# Antibody side-chain swaps against a DUF982 domain-containing protein

The target is a DUF982 domain-containing protein from the Rhizobium/Agrobacterium group: MHPNEIPKPTEIEWQPVMVTFPDGRVHKICGPLEAFEVLSCEPEDKLYLNAKLCCRLAMERKMSADKARLAFIAATLERMLKVV

The starting antibody Fv, numbered sequentially along each chain, is: VH: QVQLTESGPGLVAPSQSLSITCTVSGFSMTDLILHWVRQPPGKGLEWLVVIFFADRKFYNSALKSRLSISKDNSKSQVFLKMNSLQTDDTAMYYCARLASMQYWGQGTTLTVSS VL: DIELTQSPATLSVTPGDSVSLSCRASQSVSNRLHWYQQKSHESPRLLIKYASYSVSGIPSRFSGSGSGTDFTLSINSVETEDFGMYFCQQSRYAPFTFGGGTKLEIK

Co-folded model of the target and the binder:
């Protein structure tokens, strides 16, 4: 039987996501905490609310990291389309 | 814009308790990741405690028995409490936001002296 | 606890020099290593997050590299405003310790 441990928010990782910012910076996002911080450091706004919630839920073990990763990817695509 | 502002008593006698407040703005308290960090005069930075969302808290191992962190969502405030103060607790106390501490307050000085 | 060892403790340089500051972790912290600058009488300022990611508003002469246990902050062509203290900090395992710092000073 596996120990009933809850990973700390900083320990959760997912398959990396490459994010290109409008200023040309490229970051390799390796987990929901890092993704949450990307969304928290960019201006606003409501476009990122679902992705931030999913990242929090993954860090609370209430959502799979894979589902939160997909929500993060979707949020970055919406931002890029909106900017373009 | 994110803003953090520390406030505290300034001067406290040994053996008493400290309560320092970080007032925050520019983000929802449901998104709170906030650290307390101190710096004794002329010395380096010492991490004290963090509060994450869902009220998860992690403490400096050496200071855990003397520290607590709490918040008041309605006032957008986070509180650091430290018991049994000694003169070597004299330091600048900062609050900082996010795991990568991208946002810092200006700090507040605590002097522990008789 | 994870110990972060910064070297050298002091680095004396002339403006225009390029420098590298080392941070070594006692165990792997993956990419969860951040670099801060602190000038006299100021709050720390985040320079590089997650080992190598640039921070908006930070001059491009600052860059970071490394992963796991060995990390480097590089400053290409040091400017007079760069003198001060530099700290690394890890955020993988609580307690989220800082290194002891490197002082960058004018020769």
């Amino acid at each position: 039987m596996h120990p009933n441990e809850i990973p700390k928010p900083t320990e959760i990782e997912w398959q990396p996501v490459m994010v290109t910012f409008p200023d040309g910076r490229v970051h390799k996002i390796c987990g929901p905490l890092e993704a949450f911080e990307v969304l928290s450091c960019e201006p606003e706004d409501k476009l990122y609310l679902n992705a931030k919630l999913c990242c929090r839920l993954a860090m609370e073990r209430k959502m799979s990291a894979d589902k939160a990763r997909l929500a993060f990817i979707a949020a970055t695509l919406e931002r890029m389309l909106k900017v373009v | 814009q994110v803003q953090l502002t520390e406030s505290g008593p300034g001067l406290v006698a040994p053996s008493q308790s400290l309560s320092i407040t970080c007032t925050v703005s520019g983000f929802s308290m449901t998104d709170l990741i906030l650290h307390w960090v101190r710096q004794p005069p002329g010395k380096g930075l010492e991490w004290l405690v963090v509060i994450f969302f869902a009220d998860r808290k992690f403490y400096n191992s050496a200071l855990k028995s003397r520290l607590s962190i709490s918040k008041d969502n309605s006032k957008s405030q986070v509180f650091l409490k430290m018991n049994s103060l000694q003169t070597d607790d004299t330091a600048m106390y900062y609050c900082a936001r996010l795991a990568s501490m991208q946002y810092w307050g200006q700090g507040t000085t605590l002097t522990v002296s008789s | 606890d994870i110990e972060l060892t910064q070297s050298p403790a002091t680095l004396s340089v002339t403006p225009g020099d390029s420098v590298s500051l080392s941070c070594r972790a006692s165990q792997s912290v993956s990419n969860r290593l951040h670099w801060y600058q602190q000038k006299s009488h100021e709050s720390p300022r985040l320079l590089i997050k997650y080992a190598s990611y640039s921070v908006s508003g930070i001059p491009s002469r600052f860059s970071g590299s490394g992963s796991g246990t060995d990390f480097t902050l590089s400053i290409n062509s040091v400017e007079t405003e760069d003198f001060g203290m530099y700290f690394c900090q890890q955020s993988r395992y609580a307690p989220f310790t800082f290194g002891g710092g490197t002082k960058l000073e004018i020769k």

Every structure and effect described here is computed, and none has been confirmed by experiment.

## 1. Light S54I and S91K

Light S54, in CDR-L2, rests against target R25, while light S91, in CDR-L3, grazes target T10. What S54I and S91K are predicted to do to binding is weaken it, so the starting design remains the parent sequence. Light I54 forms a backbone hydrogen bond to R25, and light K91 still only grazes T10. Light K49 gains a salt bridge to target E37, while heavy R56 loses its hydrogen bond to target P7. These changes do not clearly explain the decline.

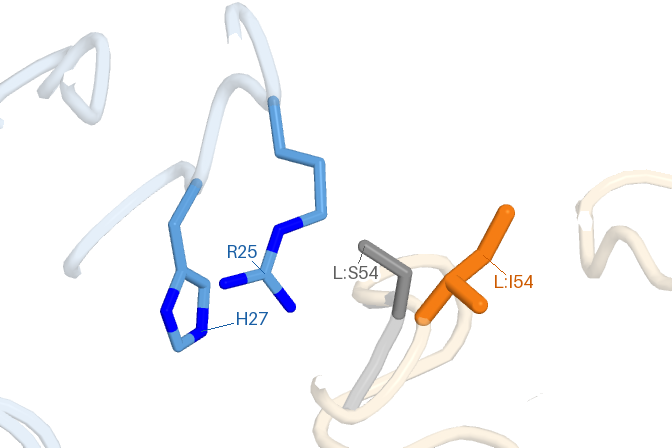
Light S54I near target R25 and H27, with the old side chain gray, the new one orange and target residues blue. The close-ups each come from a single predicted structure, whose polar contacts are dashed; a bond that most other predictions lack is treated as absent in the text.

## 2. Heavy D31T, F58L and S100D with light Y50L

Heavy D31 lies against target F36 and forms salt bridges with target K52 and R56, and heavy F58 covers target K8 and P9. Heavy S100 and light Y50 hydrogen-bond to target E37, the tyrosine also touching target E34. Under these swaps, predicted affinity goes down sharply, and the mutant is dropped. No reliable binding geometry emerges. Removing the acid that faces K52 and R56, and placing another beside E37, could each be costly.

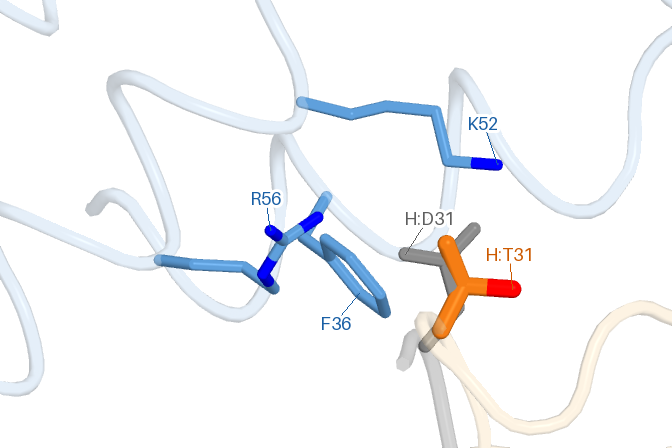
Heavy D31T, laid onto the parent's pose, with target F36, K52 and R56.

## 3. Light S30I, S54G, S56D and R92K

Light S30 brushes target E13, light S54 touches target R25, and light S56 has no lasting contact. Light R92 pairs with E13 and makes a backbone hydrogen bond to target T10. In this variant, modelled recognition of the target is intact, and the parent sequence stays. Lysine reproduces the arginine's contacts, I30 remains marginal, and G54 bonds through the backbone to R25. Light D56 approaches the like-charged target D23, perhaps offset by a new salt bridge between light R32 and target E34.

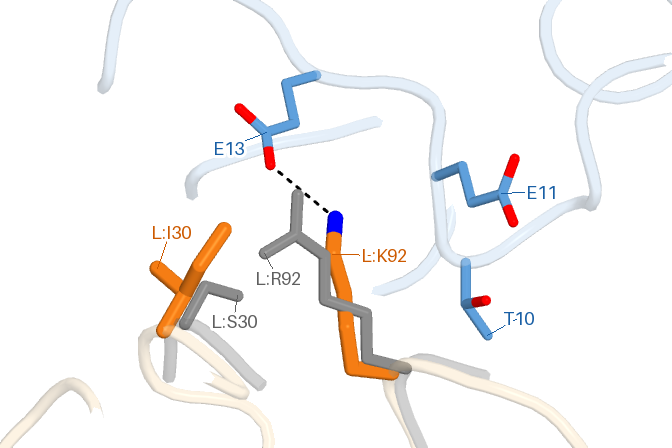
Light R92K and S30I with target T10, E11 and E13.

## 4. Heavy F53Y, R56D and S100Y with light S91A

In CDR-H2, heavy F53 nestles against target F36, R56 and M59, and heavy R56 hydrogen-bonds to the backbone of target P7. Heavy S100 bonds to target E37, and light S91 skims target T10. Our calculations indicate that these swaps strongly disfavor complex formation, so none is kept. The mutant cannot be placed with confidence. Aspartate cannot donate arginine's hydrogen bond and tyrosine may crowd E37, but neither effect is isolated.

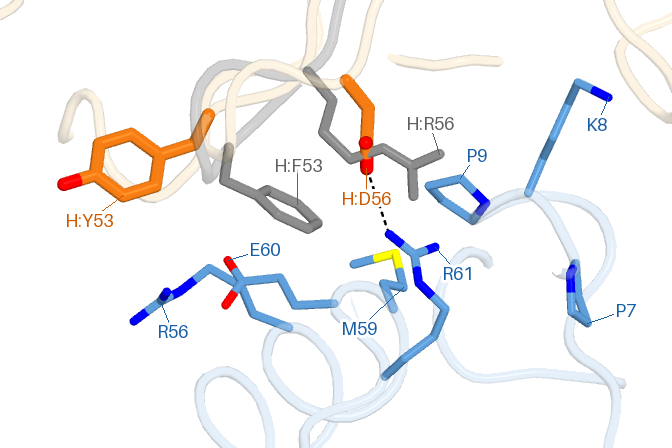
Heavy F53Y and R56D with target P7, K8, P9, R56, M59, E60 and R61.

## 5. Heavy L98Q with light Y53E

Heavy L98, in CDR-H3, leans on helical target residues E37 and S40. Light Y53 covers target H27, K28 and E34 and hydrogen-bonds to the K28 backbone. L98Q with Y53E renders the binder far less potent in the prediction, and the parent sequence stands. The complex has no dependable arrangement. Plausibly, glutamine sacrifices hydrophobic packing on the helix, while glutamate brings negative charge near E34.

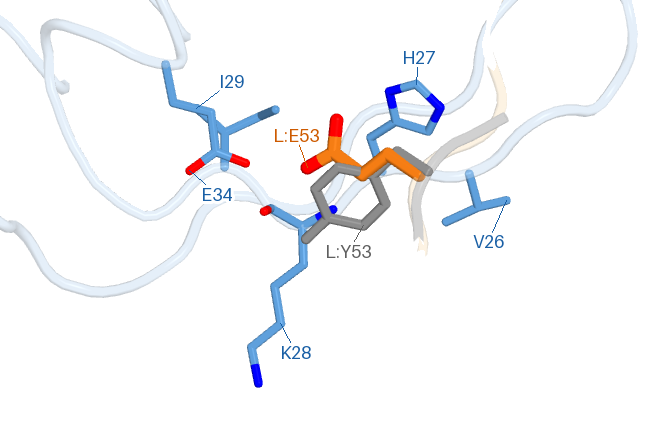
Light Y53E, laid onto the parent's pose, with target V26, H27, K28, I29 and E34.

## 6. Heavy D31N and F58V with light S54Y and R92G

Heavy D31 pairs with target K52 and R56, and heavy F58 lies over target K8 and P9. Light S54 meets target R25, and light R92 holds target T10 and E13. What these swaps do to computed binding is weaken it, and they are discarded. Heavy N31 keeps target F36 but trades its salt bridges for a hydrogen bond to R56, while heavy V58 and light G92 disengage. Light Y54 adds contact with target H27, apparently too little to compensate.

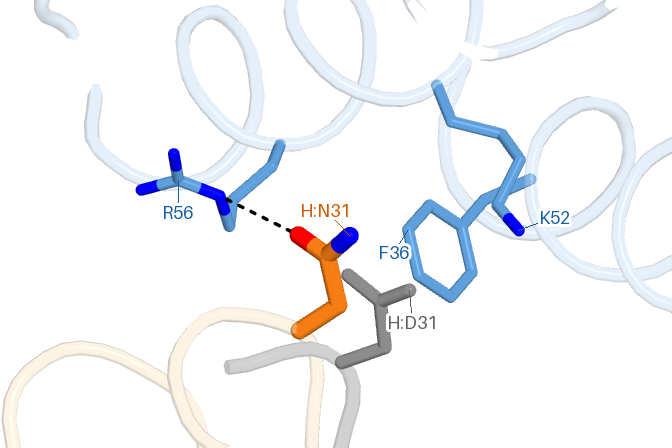
Heavy D31N with target F36, K52 and R56.

## 7. Light R32K and A94D

Light R32, in CDR-L1, pairs with target E13 and hydrogen-bonds to the backbones of target T10 and I12. Light A94 has no regular partner. Under R32K and A94D, predicted affinity goes up, and this mutant becomes the parent sequence. Lysine keeps the E13 salt bridge without the backbone bonds, while light D94 forms a salt bridge with target K8. That new charge pair may outweigh the losses, which include light R92's bridge to E13, although the swaps are not tested separately.

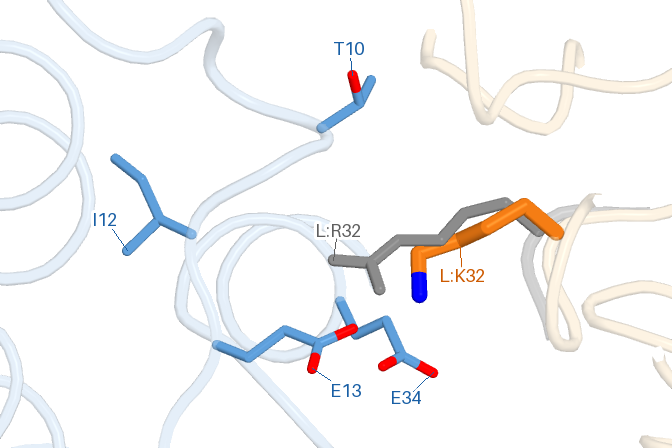
Light R32K with target T10, I12, E13 and E34.

## 8. Heavy T30A and F52W with light A51T and V55L

Heavy T30 makes a backbone hydrogen bond to target R56, and heavy F52 sits against target P9 and L33. Light A51 has no stable contact, and light V55 grazes target R25. In this variant, modelled recognition is better, and all four swaps pass into the parent sequence. Heavy W52 extends its packing to target T10, and heavy Y103 now reaches target C41. The other swapped positions behave as before, so the larger ring is a plausible but unproven source of the gain.

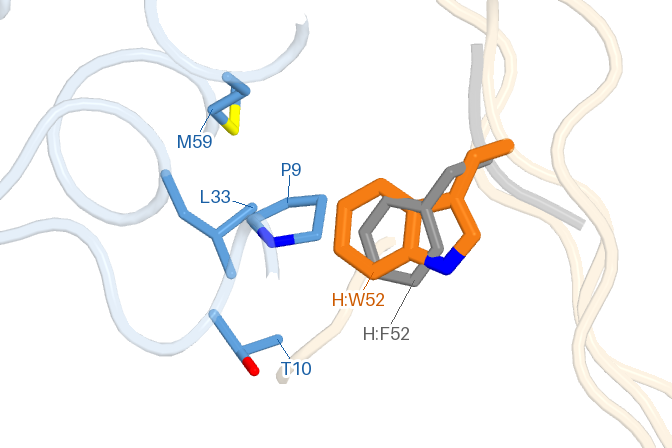
Heavy F52W with target P9, T10, L33 and M59.

## 9. Heavy F58Y with light N31Q

In the current parent sequence, heavy F58 has no persistent contact and light N31 only brushes target E34. Our calculations indicate that F58Y with N31Q is neutral toward complex formation, and neither swap is retained. Heavy Y58 skims target K8 and P9, and light Q31 skims target C30. Both substitutions are conservative and exchange little contact, which probably explains the tolerance.

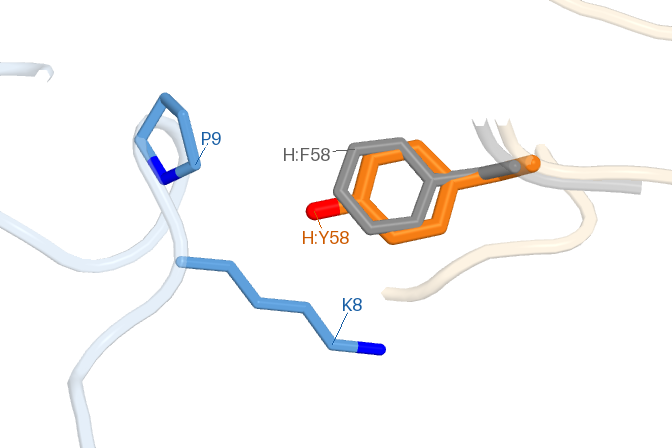
Heavy F58Y with target K8 and P9.

## 10. Heavy D31L with light Y93V

Heavy D31 presses against target F36 and K52 and is salt-bridged to target K52 and R56, whereas light Y93 just reaches target E11. D31L with Y93V renders the binder much less potent, as computed, and is rejected. Leucine preserves the packing but cannot pair with either charge. Light V93 disengages, heavy Y103 leaves target C41, and light F96 leaves target T10. Since Y93 was peripheral, the missing carboxylate is the likelier cause.

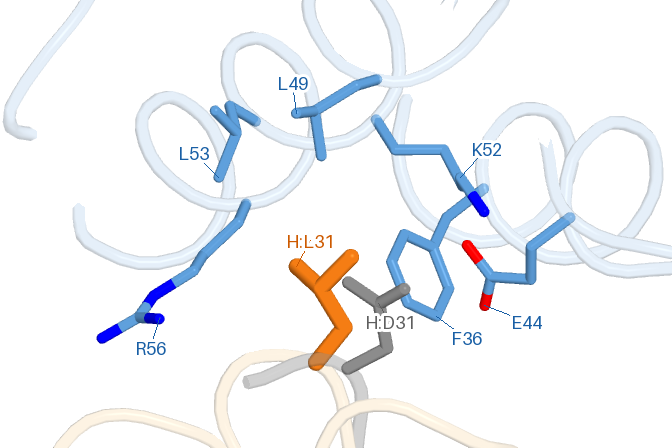
Heavy D31L with target F36, E44, L49, K52, L53 and R56.

## 11. Light Y53Q and P95A

Light Y53 lies along target strand residues H27 and K28, hydrogen-bonding to the K28 backbone. Light P95 makes no sustained contact. What Y53Q and P95A are expected to do to binding is strengthen it, and both enter the parent sequence. Glutamine keeps the backbone bond and adds a hydrogen bond to H27, suggesting that a neutral amide suits this strand. Heavy L98 gains target F36, although light D94 loses its salt bridge to target K8. Light A95 stays out of contact but could act through loop shape.

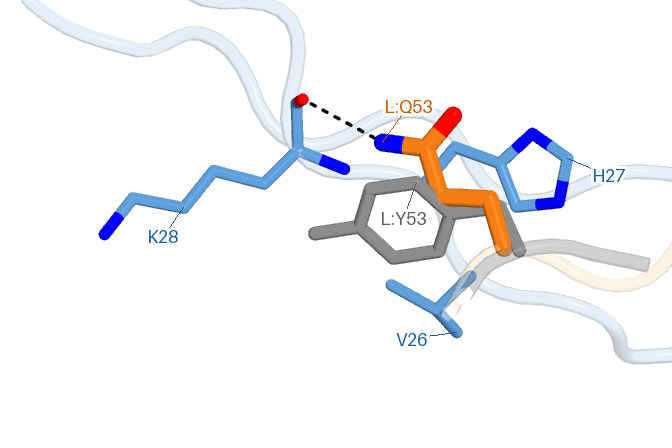
Light Y53Q with target V26, H27 and K28.

## 12. Heavy R56N and F58L with light L55D and R92E

Heavy R56 hydrogen-bonds to the backbones of target I6 and P7, and heavy F58 rests on target K8 and P9. Light L55 grazes target R25, and light R92 makes a backbone bond to target T10. Under these swaps, predicted affinity goes down, leaving the parent sequence unchanged. Heavy N56 touches I6 without hydrogen bonding, heavy L58 disengages, light E92 shifts its bond to K8, and light D55 remains marginal. The shorter heavy-chain residues probably grip the target's N-terminal loop less well.

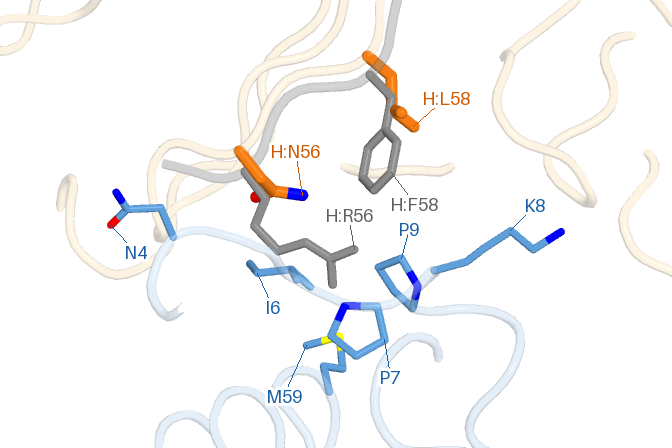
Heavy R56N and F58L with target N4, I6, P7, K8, P9 and M59.

## 13. Heavy L98S with light Y50M, S56D and R92V

Heavy L98 spans target F36, E37 and S40, and light Y50 covers target E34 and E37, hydrogen-bonding to the latter. Light S56 brushes target D23 and R25, and light R92 bonds to target T10. In this variant, computed recognition is far poorer, and nothing is carried forward. Heavy S98 bonds to E37 but gives up the packing, and light M50 retains only E34. Light D56 nears the like-charged D23, and light V92 loses its bond. Eroded contact around E37 is a likely contributor.

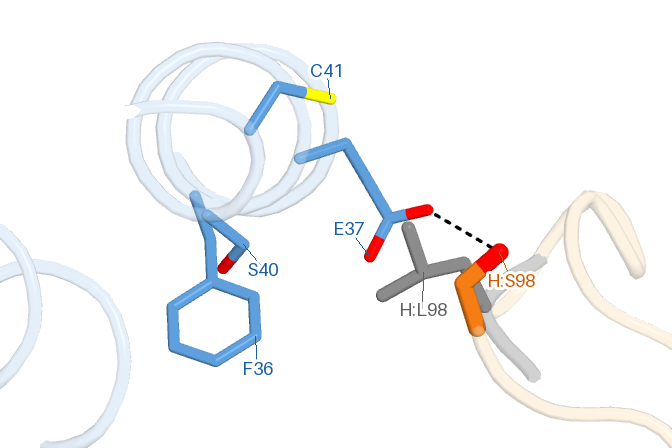
Heavy L98S with target F36, E37, S40 and C41.

## 14. Light S54T and Y93P

Light S54 now makes backbone hydrogen bonds to target R25 and H27, and light Y93 skims target T10. Our calculations indicate that S54T with Y93P neither favors nor disfavors complex formation, so the parent sequence stays. Threonine, chemically close to serine, keeps both bonds. Proline settles against target K8 and E11, perhaps balancing the loss of light R92's bond to T10.

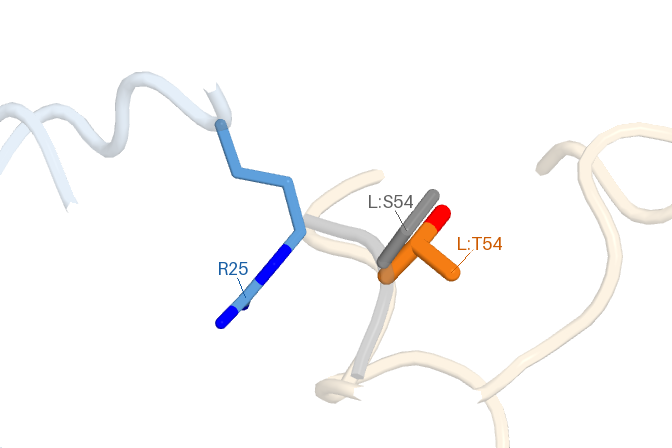
Light S54T with target R25.

## 15. Heavy W52F and F53I

Heavy W52 covers target P9, T10 and L33, and heavy F53 lies against target R56, M59 and E60. W52F with F53I renders the binder less potent in the model, and the mutant is set aside. Phenylalanine keeps tryptophan's partners and adds M59, while isoleucine exchanges E60 for target F36. Nearby, heavy A30 and heavy R56 lose hydrogen bonds to target R56 and P7, respectively. The smaller side chains may seat CDR-H2 less snugly, though their own contacts do not explain the decline.

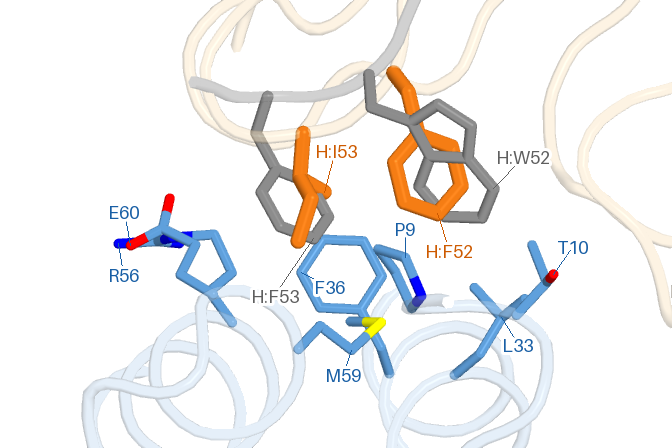
Heavy W52F and F53I with target P9, T10, L33, F36, R56, M59 and E60.

## 16. Heavy D31P and S100I

Heavy D31 touches target F36 and pairs with target K52 and R56. Heavy S100 hydrogen-bonds to target E37 through both backbone and side chain. What D31P and S100I do to predicted binding is weaken it greatly, and neither is kept. Proline merely grazes F36, isoleucine retains only the backbone bond, and heavy L98 slips off target F36 and S40. Losing polar anchors at two sites probably loosens the heavy chain's hold.

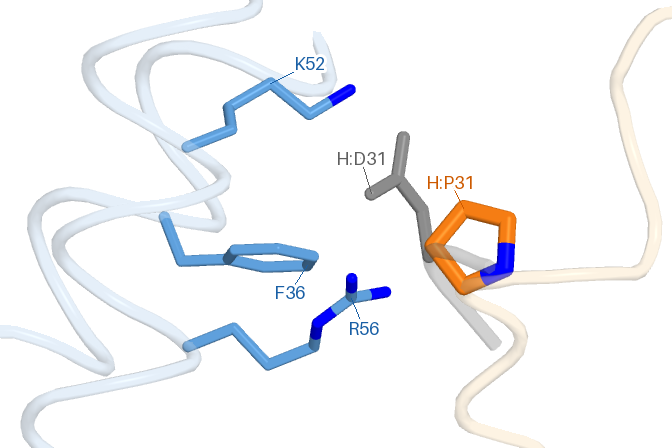
Heavy D31P with target F36, K52 and R56.

## 17. Light S91A and F96Y

In CDR-L3, light S91 brushes target T10 and light F96 rests against it. Under S91A and F96Y, modelled affinity holds steady, and the parent sequence is retained. Neither new residue maintains a contact, and heavy F58 also leaves target K8 and P9. These particular contacts therefore appear to contribute little.

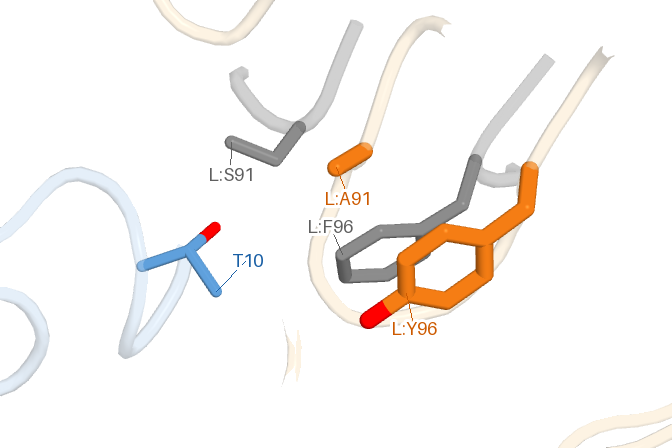
Light S91A and F96Y with target T10.

## 18. Heavy A99P with light K32T

Heavy A99 touches target L33 and makes a backbone hydrogen bond to target E37, while light K32 pairs with target E13 and E34. In this variant, predicted recognition is poorer, and the swaps are dropped. Proline lies against L33 and E37 but has no backbone NH to donate. Threonine, short and uncharged, loses both salt bridges, although light R92 takes up E13. Either loss could account for the result.

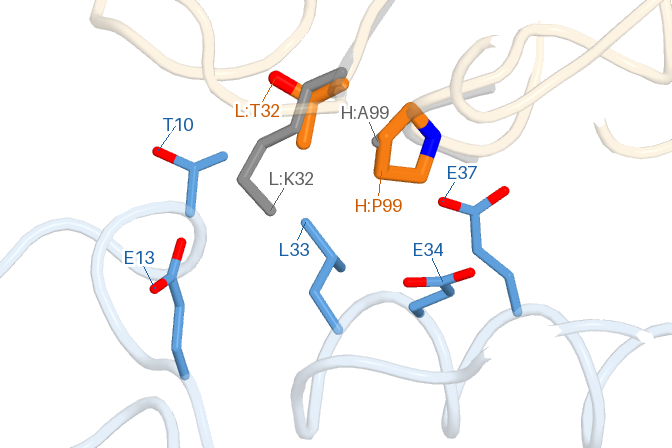
Heavy A99P and light K32T with target T10, E13, L33, E34 and E37.

## What the predictions favor against this target

The best design is mutant 11, which carries heavy T30A and F52W with light R32K, A51T, Y53Q, V55L, A94D and P95A. Its interface is confidently modelled, and it is predicted to bind far better than the starting design.

Its sequence is: VH: QVQLTESGPGLVAPSQSLSITCTVSGFSMADLILHWVRQPPGKGLEWLVVIWFADRKFYNSALKSRLSISKDNSKSQVFLKMNSLQTDDTAMYYCARLASMQYWGQGTTLTVSS VL: DIELTQSPATLSVTPGDSVSLSCRASQSVSNKLHWYQQKSHESPRLLIKYTSQSLSGIPSRFSGSGSGTDFTLSINSVETEDFGMYFCQQSRYDAFTFGGGTKLEIK

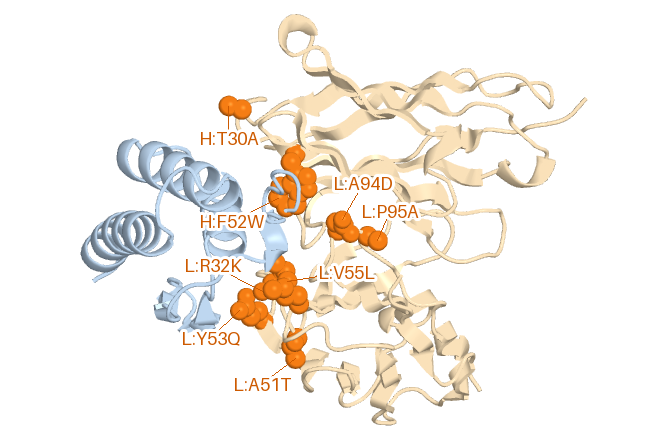
The final complex, with the target pale blue, the binder pale orange and side chains that differ from the start as orange spheres.

Because swaps come in groups, preferences at single positions remain inferences. The predictions favor an acid at heavy 31, facing target K52 and R56, and a base at light 32, facing target E13 and E34. Around target E37, they favor hydrophobic leucine at heavy 98, a free backbone NH at heavy 99, serine at heavy 100 and tyrosine at light 50. Large aromatics at heavy 52 and 53 suit target P9, L33 and M59, arginine at heavy 56 reaches the N-terminal backbone, and glutamine at light 53 complements target H27 and K28.

Light 54, 91, 93 and 96 tolerate some variation. The changes to avoid are those that recur in mutants with weaker predicted binding: removing the charge at heavy 31, making heavy 98 polar, replacing heavy S100 or shortening heavy R56. New acids near target E34 or E37 also appear unfavorable.